Design review of a nanobody against a Dyadobacter HicB family antitoxin

The target is a type II toxin-antitoxin system HicB family antitoxin from Dyadobacter, or possibly one domain of it: MKKPKIVLEVIKEEDGFSAIADIDDKFIGTQGDNMDELKQNILEVVNLTFSEDGFTYSIDEIELRLPIEKPETLLH

The starting binder is a 116-residue nanobody (VHH): QLQLVESGGGLVQAGGSLRLSCTASGSVYIMGWFRQGPGKEREFVAYIFIRSGYTYYADSVKGRFTISRDNAKNTLYLQMNSLKSEDTAVYYCAAQDLDRPGSNVWGKGTRVTVSS

Structure prediction before any mutation:
């Protein structure tokens, strides 16, 4: 089939990050203590997920979408 | 083969509470709940990462729903409080299989009906 475009929603946690995606009939989830670890784990889980379909991804082929929150007033 | 068995659905009045359960027969990496309301596409509700315990919720349920897990029973819970009619749906348990990364398993669903 066509190589899917991979977009993960990144969620900032108190002690790290989580990333999830819902793509066709698959969902993908992983986590990391920091962004570098998260990216490494994303690359691993994405490639494990799609290797049976014959696809291989590099990190620059994977889009990470951070949550966009409303601008807030300066808080202390 | 990993299997998920849901329970706990039913009829409840708006403002009420319900707790869903989902028992997994094997090792899982991430578990979660999805739902599909009448005439709607399936939507994400909540996830929990098994090792870390981190949780993530859809905006529409934050503050009202709580996902949790009993590792000894290999069971996922969804505590639903302050239920609204728009929460009416078939709720599906889903898991990412630890032994087969990239394979997802879905339960058969449990129906929740919220009456006004």
């Amino acid at each position: 089939m066509k190589k899917p475009k991979i977009v993960l929603e990144v969620i900032k946690e108190e002690d790290g990050f989580s990333a999830i995606a819902d793509i066709d009939d698959k969902f993908i989830g992983t986590q990391g203590d920091n962004m570098d670890e998260l990216k490494q784990n994303i690359l691993e889980v994405v490639n494990l997920t799609f290797s049976e379909d014959g696809f291989t991804y590099s990190i620059d082929e994977i889009e990470l979408r951070l949550p966009i929150e409303k601008p807030e007033t300066l808080l202390h | 083969q990993l299997q998920l068995v849901e329970s706990g659905g039913g009829l409840v009045q708006a403002g009420g509470s319900l707790r869903l359960s989902c028992t997994a027969s094997g090792s899982v990496y991430i578990m979660g709940w999805f739902r599909q309301g009448p005439g709607k596409e399936r939507e994400f509700v909540a996830y929990i990462f098994i090792r870390s315990g981190y949780t993530y919720y859809a905006d529409s349920v934050k503050g009202r729903f709580t996902i949790s897990r009993d590792n000894a029973k290999n069971t996922l819970y969804l505590q639903m409080n302050s239920l609204k009619s728009e929460d009416t749906a078939v709720y599906y348990c889903a898991a990412q299989d630890l032994d087969r990364p990239g394979s997802n398993v879905w339960g058969k669903g449990t129906r929740v009906t919220v009456s006004s």

The site consists largely of target strand residues: Ile11, Glu13, Ser18 to Ile20, Asp22 and Lys26 to Gln31. Helices contribute Val45, Leu48, Thr49, Glu52 and Pro71, and loops add Asp25, Ile68 and Lys70. Numbering is sequential along each chain and follows no antibody scheme.

All structures and changes in binding are computed predictions, unconfirmed by measurement. Each mutant is compared with the baseline, the best design so far. The first baseline is the starting nanobody, which cannot be placed reliably on the target.

Incorporating I30W is predicted to reduce affinity. Binder position 30 lies in CDR1, the first antigen-binding loop. Neither isoleucine nor tryptophan gives a trustworthy complex, so contacts cannot explain the loss, and the baseline stays.

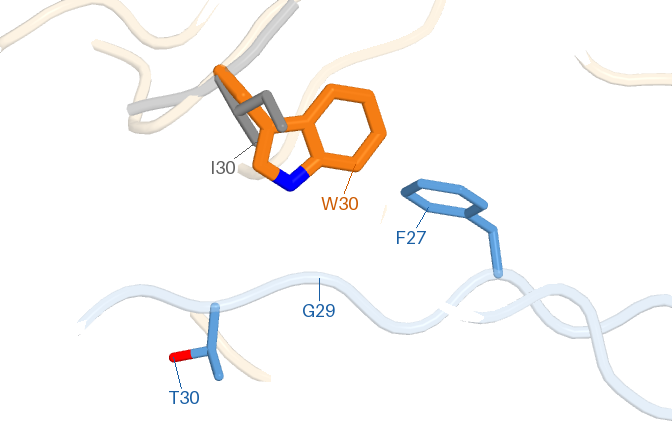
I30W near target Phe27, Gly29 and Thr30, with the old binder laid onto the new pose, the old side chain gray, the new one orange and target residues blue. Only one of the repeated predictions is pictured each time, with dashes for its possible hydrogen bonds; the text counts only contacts that most of the models share.

Once I30L+Y54S+N104S is adopted, the binder is predicted to bind more tightly, and this mutant becomes the baseline. A defined pose emerges. Binder Leu30 lies against the hydrophobic target residues Ile20 and Phe27, and Ser54 in CDR2 hydrogen-bonds to target Glu13. In CDR3, Ser104 rests on target Phe27 and hydrogen-bonds to its backbone. Covering nonpolar surface while adding directional bonds plausibly fixes the orientation, but no single mutation can take the credit.

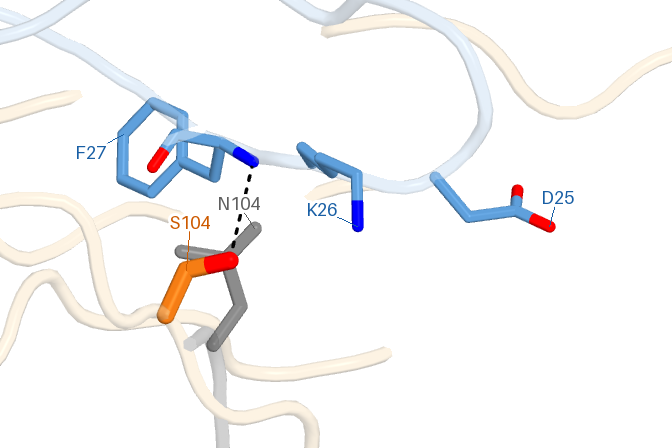
N104S beside target Asp25, Lys26 and Phe27.

The S54Y mutant is expected to bind about as well as the baseline. Restoring tyrosine trades the hydrogen bond to target Glu13 for packing against the same residue. Ser54 is kept, although the reversion suggests that the preceding gain comes mainly from I30L, N104S or both.

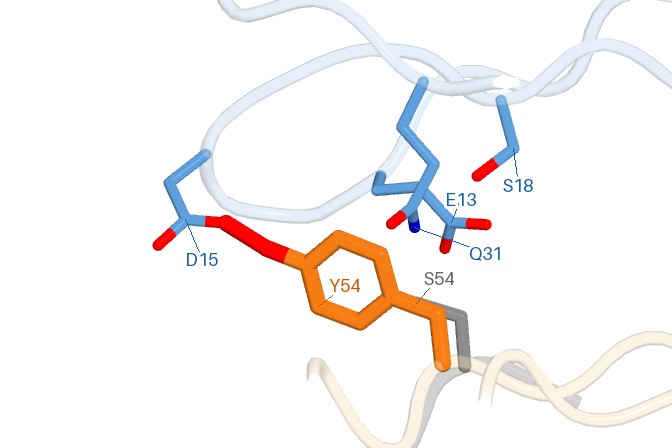
S54Y with target Glu13, Asp15, Ser18 and Gln31.

The predicted binding of G32S+F49L+S104R falls far below the baseline's, and the mutant is dropped. In the baseline, binder Phe49, at the start of CDR2, spreads across target Ser18, Ile20 and Gly29 to Gln31. Binder Gly32 grazes target Phe27, and Ser104 bonds to that residue's backbone. The mutant has no dependable pose. Leucine may cover the strands less well than a flat ring, and arginine may not fit where serine does, but the effects cannot be separated.

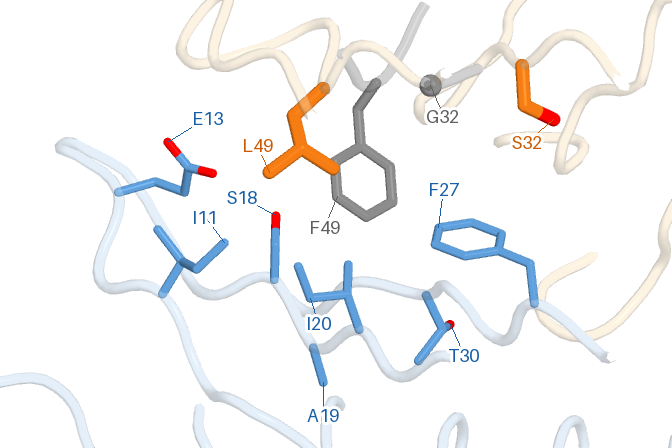
F49L and G32S with target residues including Ser18, Ile20, Phe27 and Thr30.

If Q96E is introduced, modelled binding stays about the same. Binder Gln96, in CDR3, hydrogen-bonds to the backbone of target Gly29. Glutamate, which is similar in shape, also bonds there and packs against target Ile28. The position appears to tolerate the charge without benefit, and Gln96 remains.

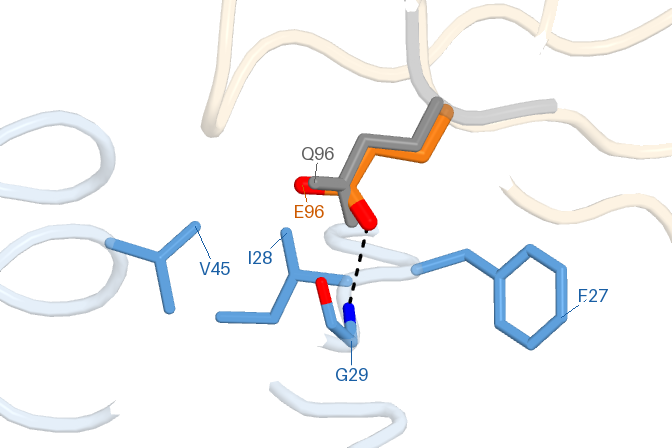
Q96E with target Phe27, Ile28, Gly29 and Val45.

Incorporating F49N+P101G+S104E sharply reduces predicted affinity, so the baseline stands. The binder can no longer be placed with confidence. Small, polar asparagine is probably a poor substitute for the Phe49 ring on the target strands, and glutamate lacks the hydroxyl that Ser104 offers the backbone of target Phe27. Binder Pro101 only skims target Leu48, though glycine could loosen CDR3. Any of the three may contribute.

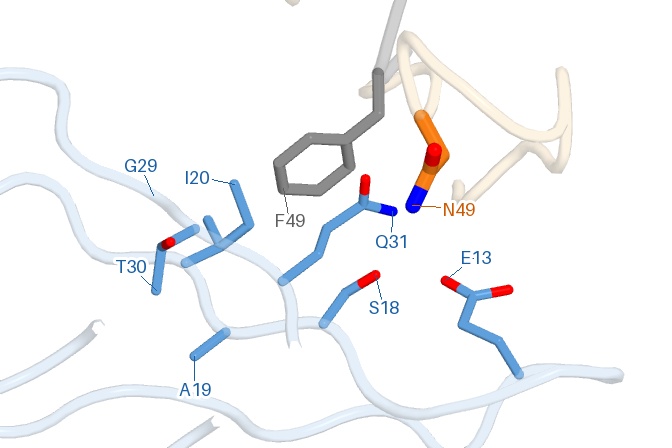
F49N, with the mutant laid onto the earlier design's pose, near target Ser18, Ile20 and Gly29 to Gln31.

With R51D in place, the binder is predicted to hold the target more tightly, and the mutation is carried forward. Neither arginine nor aspartate at this CDR2 position makes a persistent target contact, so the contacts leave the gain unexplained.

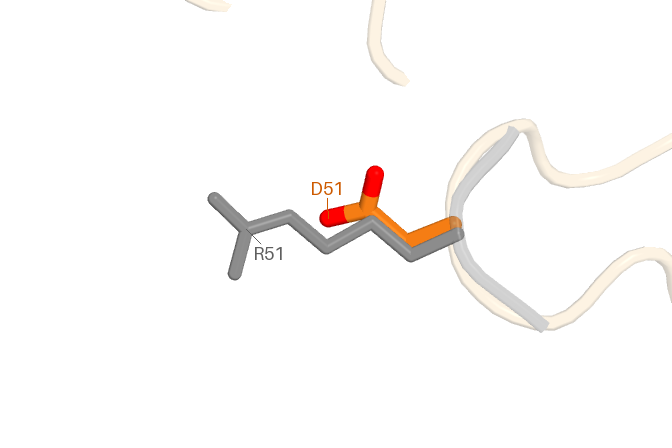
R51D, with no target residue near enough to be drawn.

The S54Y mutant, now made alongside Asp51, is expected to bind about as well as the baseline. Binder Ser54 here only brushes target Glu13 and Gln31, whereas tyrosine lies against Ile11 and Glu13. Binder Tyr47 also gains a hydrogen bond to target Ser18. These added contacts bring no clear advantage, and Ser54 stays.

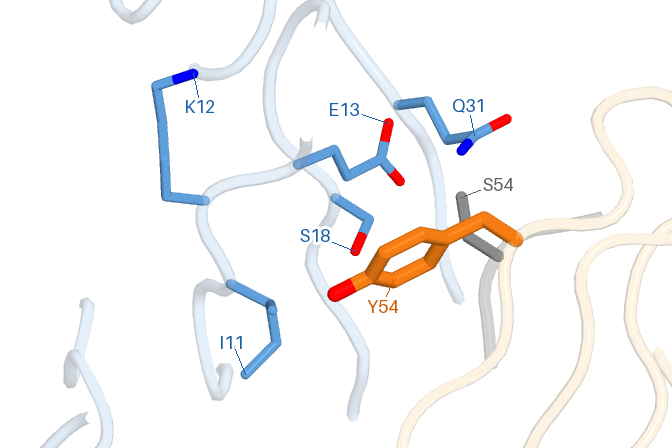
S54Y with target Ile11, Lys12, Glu13, Ser18 and Gln31.

The computed binding of P101W parallels that of the baseline. Where binder Pro101 just reaches target Leu48, tryptophan settles against Val45 and Leu48 on the helix. A nonpolar ring suits this patch chemically, but the cost of accommodating it may offset the extra contact. It is not adopted.

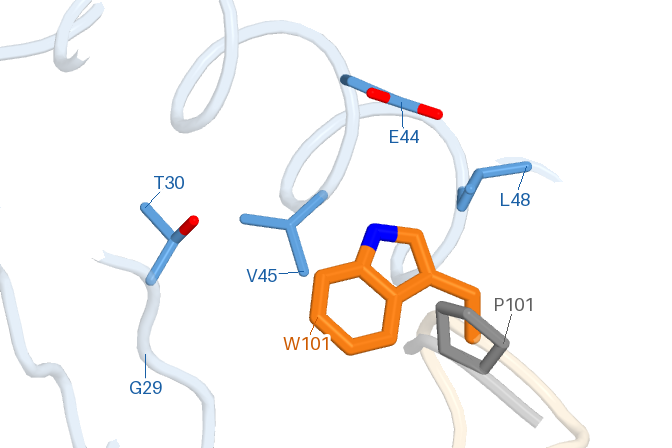
P101W with target residues including Glu44, Val45 and Leu48.

If S52L+P101F+G102K is introduced, binding is predicted to weaken, and the baseline is retained. The pose becomes uncertain. A leucine side chain cannot reproduce the hydrogen bond from binder Ser52 to target Gln31, and lysine adds bulk where binder Gly102 passes close to target Val45, Leu48 and Thr49. Since position 101 tolerates tryptophan, phenylalanine seems the least likely cause, though none is tested alone.

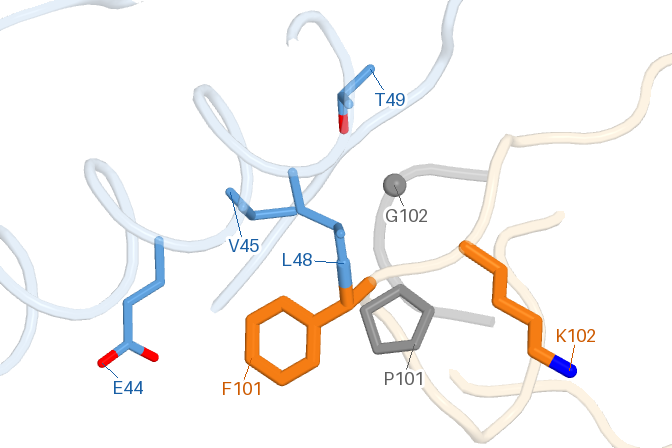
P101F and G102K with target Glu44, Val45, Leu48 and Thr49.

Incorporating G32L+Y47T+A94F greatly reduces predicted affinity, and the mutant is discarded. In the baseline, binder Tyr47 lies on target Ile20, while Ala94 meets target Phe27 and Gly32 lightly touches it. The mutant yields no reliable complex. Enlarging both small residues may fill the space that Phe27 occupies, and threonine probably covers Ile20 less well than tyrosine.

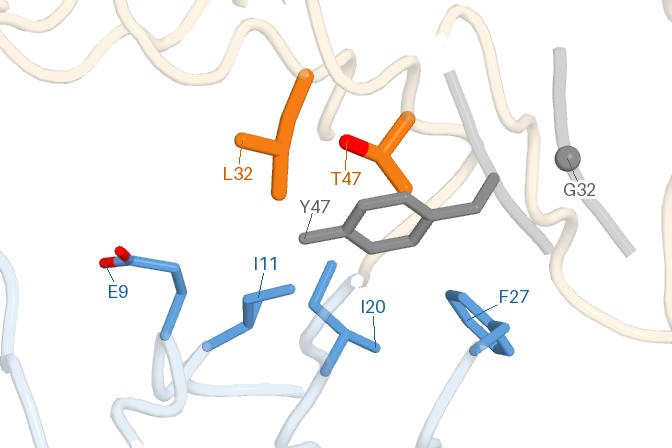
Y47T and G32L with target Glu9, Ile11, Ile20 and Phe27.

Once P101L is adopted, the binder is predicted to bind far more tightly, making this the new baseline. Proline's glancing contact with target Leu48 gives way to similarly light contacts with Ile28, Val45 and Thr49, which hardly explain so large a gain. Elsewhere, however, binder Arg100 forms a salt bridge with target Glu52, and the backbone of binder Thr55 hydrogen-bonds to target Lys70. Leucine may let CDR3 and the rest of the binder settle more favorably. Removing proline is apparently not enough, because tryptophan gives no such improvement.

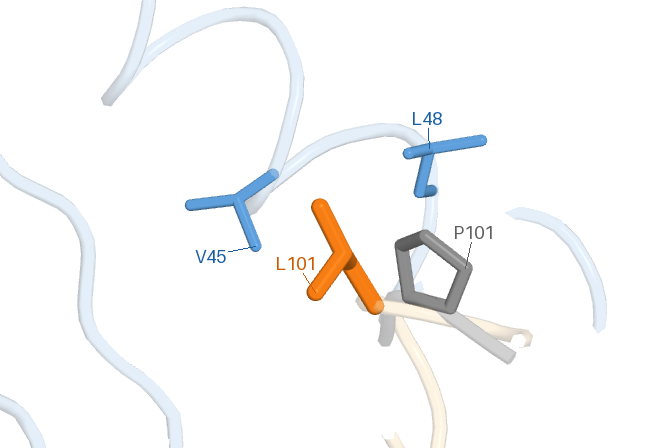
P101L beside target Val45 and Leu48.

The L30Y mutant is expected to bind far less tightly than the baseline. Binder Leu30 nestles among target Ile20, Phe27 and Ile28, and with tyrosine no credible pose remains. A longer, rigid side chain with a polar tip probably fits this hydrophobic spot poorly, in keeping with the earlier result for tryptophan. Leu30 stays.

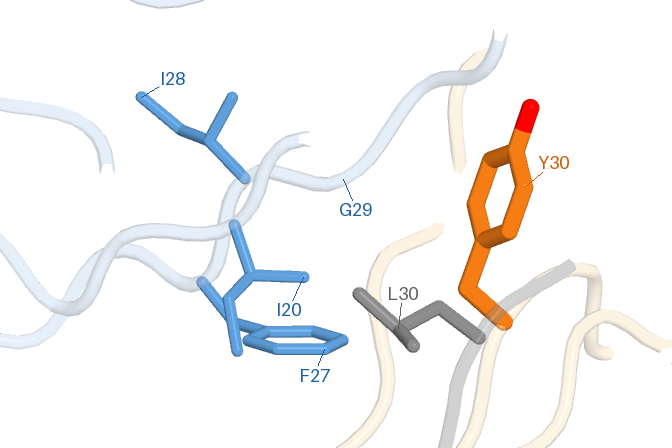
L30Y with target Ile20, Phe27, Ile28 and Gly29.

The modelled binding of I50V matches the baseline's. Neither residue at this CDR2 position keeps in contact with the target, which is consistent with the loss of a methyl group mattering little. Ile50 is retained.

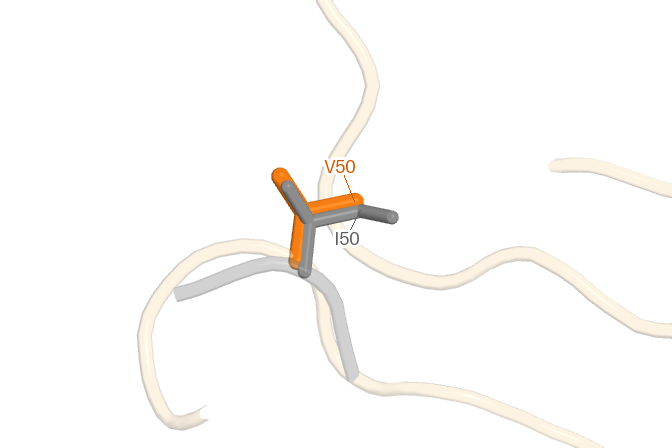
I50V, with no target residue close enough to appear.

If G102D is introduced, predicted binding weakens greatly. Binder Gly102 sits lightly against target Leu48 and Thr49. Aspartate makes fuller contact with both, but puts a negative charge near target Glu52, the partner of binder Arg100. Repulsion probably outweighs the added packing, and the loop may also need glycine's flexibility. Gly102 is kept.

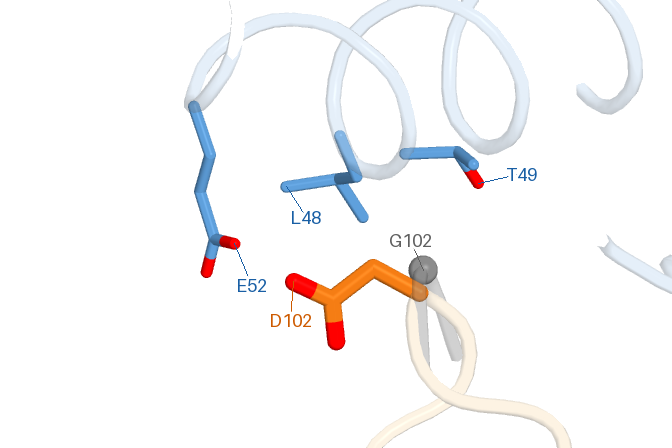
G102D with target Leu48, Thr49 and Glu52.

Incorporating Y47I+A95L+L101E causes a large drop in predicted affinity, and the baseline holds. Binder Ile47 keeps tyrosine's contact with target Ile20 but loses Ile11, while position 95 only grazes target Phe27 as either residue. Glu101 exchanges leucine's light contacts for packing against target Glu52, which is likely to repel it. The wider interface also shifts: binder Leu30 and Phe49 leave target Ile20, and binder Phe34 leaves target Asp22. New contacts from binder Leu30, Phe44 and Ser104 to target Gly29, Ile20 and Lys26, respectively, do not appear to compensate. Each mutation's share of the loss is unknown.

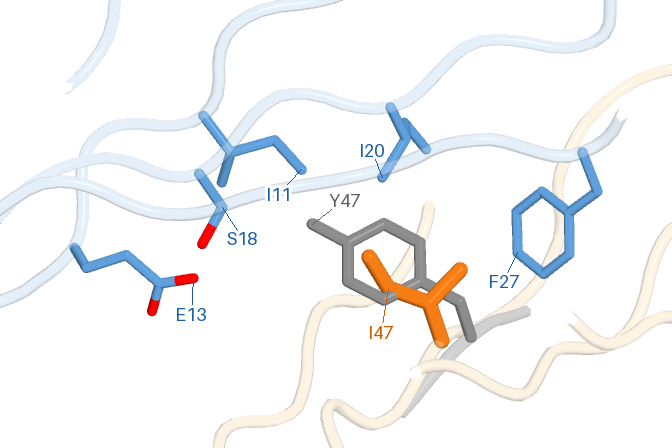
Y47I with target Ile11, Glu13, Ser18, Ile20 and Phe27.

With G32A in place, the binder is predicted to bind much as before. The added methyl group turns a marginal contact with target Phe27 into packing, and binder Phe44 takes over from Leu30 against target Ile20. There seems to be room for alanine but no net benefit, so Gly32 remains.

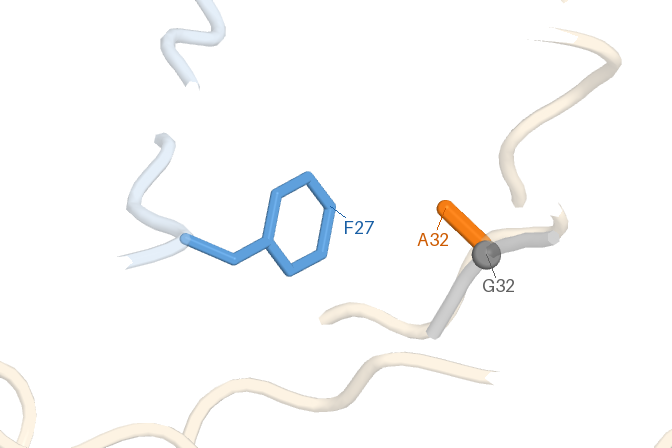
G32A beside target Phe27.

The best design overall is I30L+R51D+Y54S+P101L+N104S: QLQLVESGGGLVQAGGSLRLSCTASGSVYLMGWFRQGPGKEREFVAYIFIDSGSTYYADSVKGRFTISRDNAKNTLYLQMNSLKSEDTAVYYCAAQDLDRLGSSVWGKGTRVTVSS

It is predicted to bind far better than the starting nanobody, although confidence in its modelled interface is only moderate.

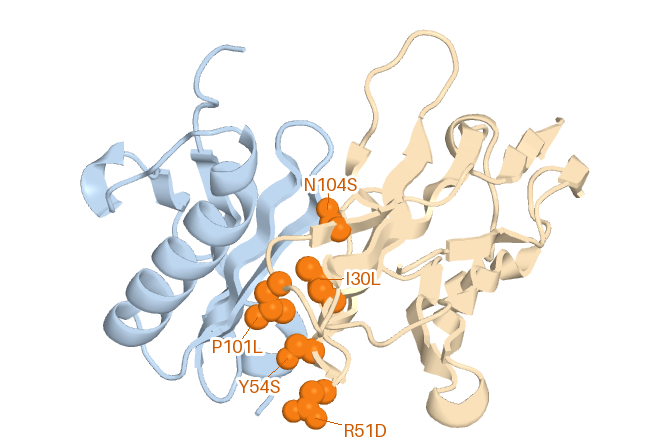
The whole final complex, with the target pale blue, the binder pale orange and the side chains that differ from the start shown as orange spheres.

The predictions favor a binder that covers the hydrophobic strand surface around target Ile20 and Phe27 without crowding it. That means leucine at binder position 30, aromatic rings at 47 and 49, and small residues at 32 and 94, with Phe34 and Trp106 also lying against target Phe27. Binder Tyr56 extends the packing to target Ile11, Ile68 and Lys70. Hydrogen bonds appear to set the alignment: binder Gln96, Ser104 and Trp106 engage the target backbone at Gly29, Phe27 and Asp25, respectively, and binder Ser52 bonds to target Gln31. The preferences at 47, 49, 52, 94 and 104 rest on combined mutations, and the roles of 34, 56 and 106 on the modelled structure alone.

Along the target helix, the predictions favor leucine at binder position 101 and glycine at 102. Acidic target residues are met by binder arginines, with Arg100 pairing with Glu52 and Arg42 with Asp22 and Asp25. Aspartate is preferred to arginine at binder position 51 for no evident structural reason, while G32A, I50V, S54Y and Q96E are about neutral. The changes to avoid, as modelled, are large aromatics at 30, acidic residues near target Glu52, and combinations that replace binder Phe49 and Ser104 or add bulk around target Phe27.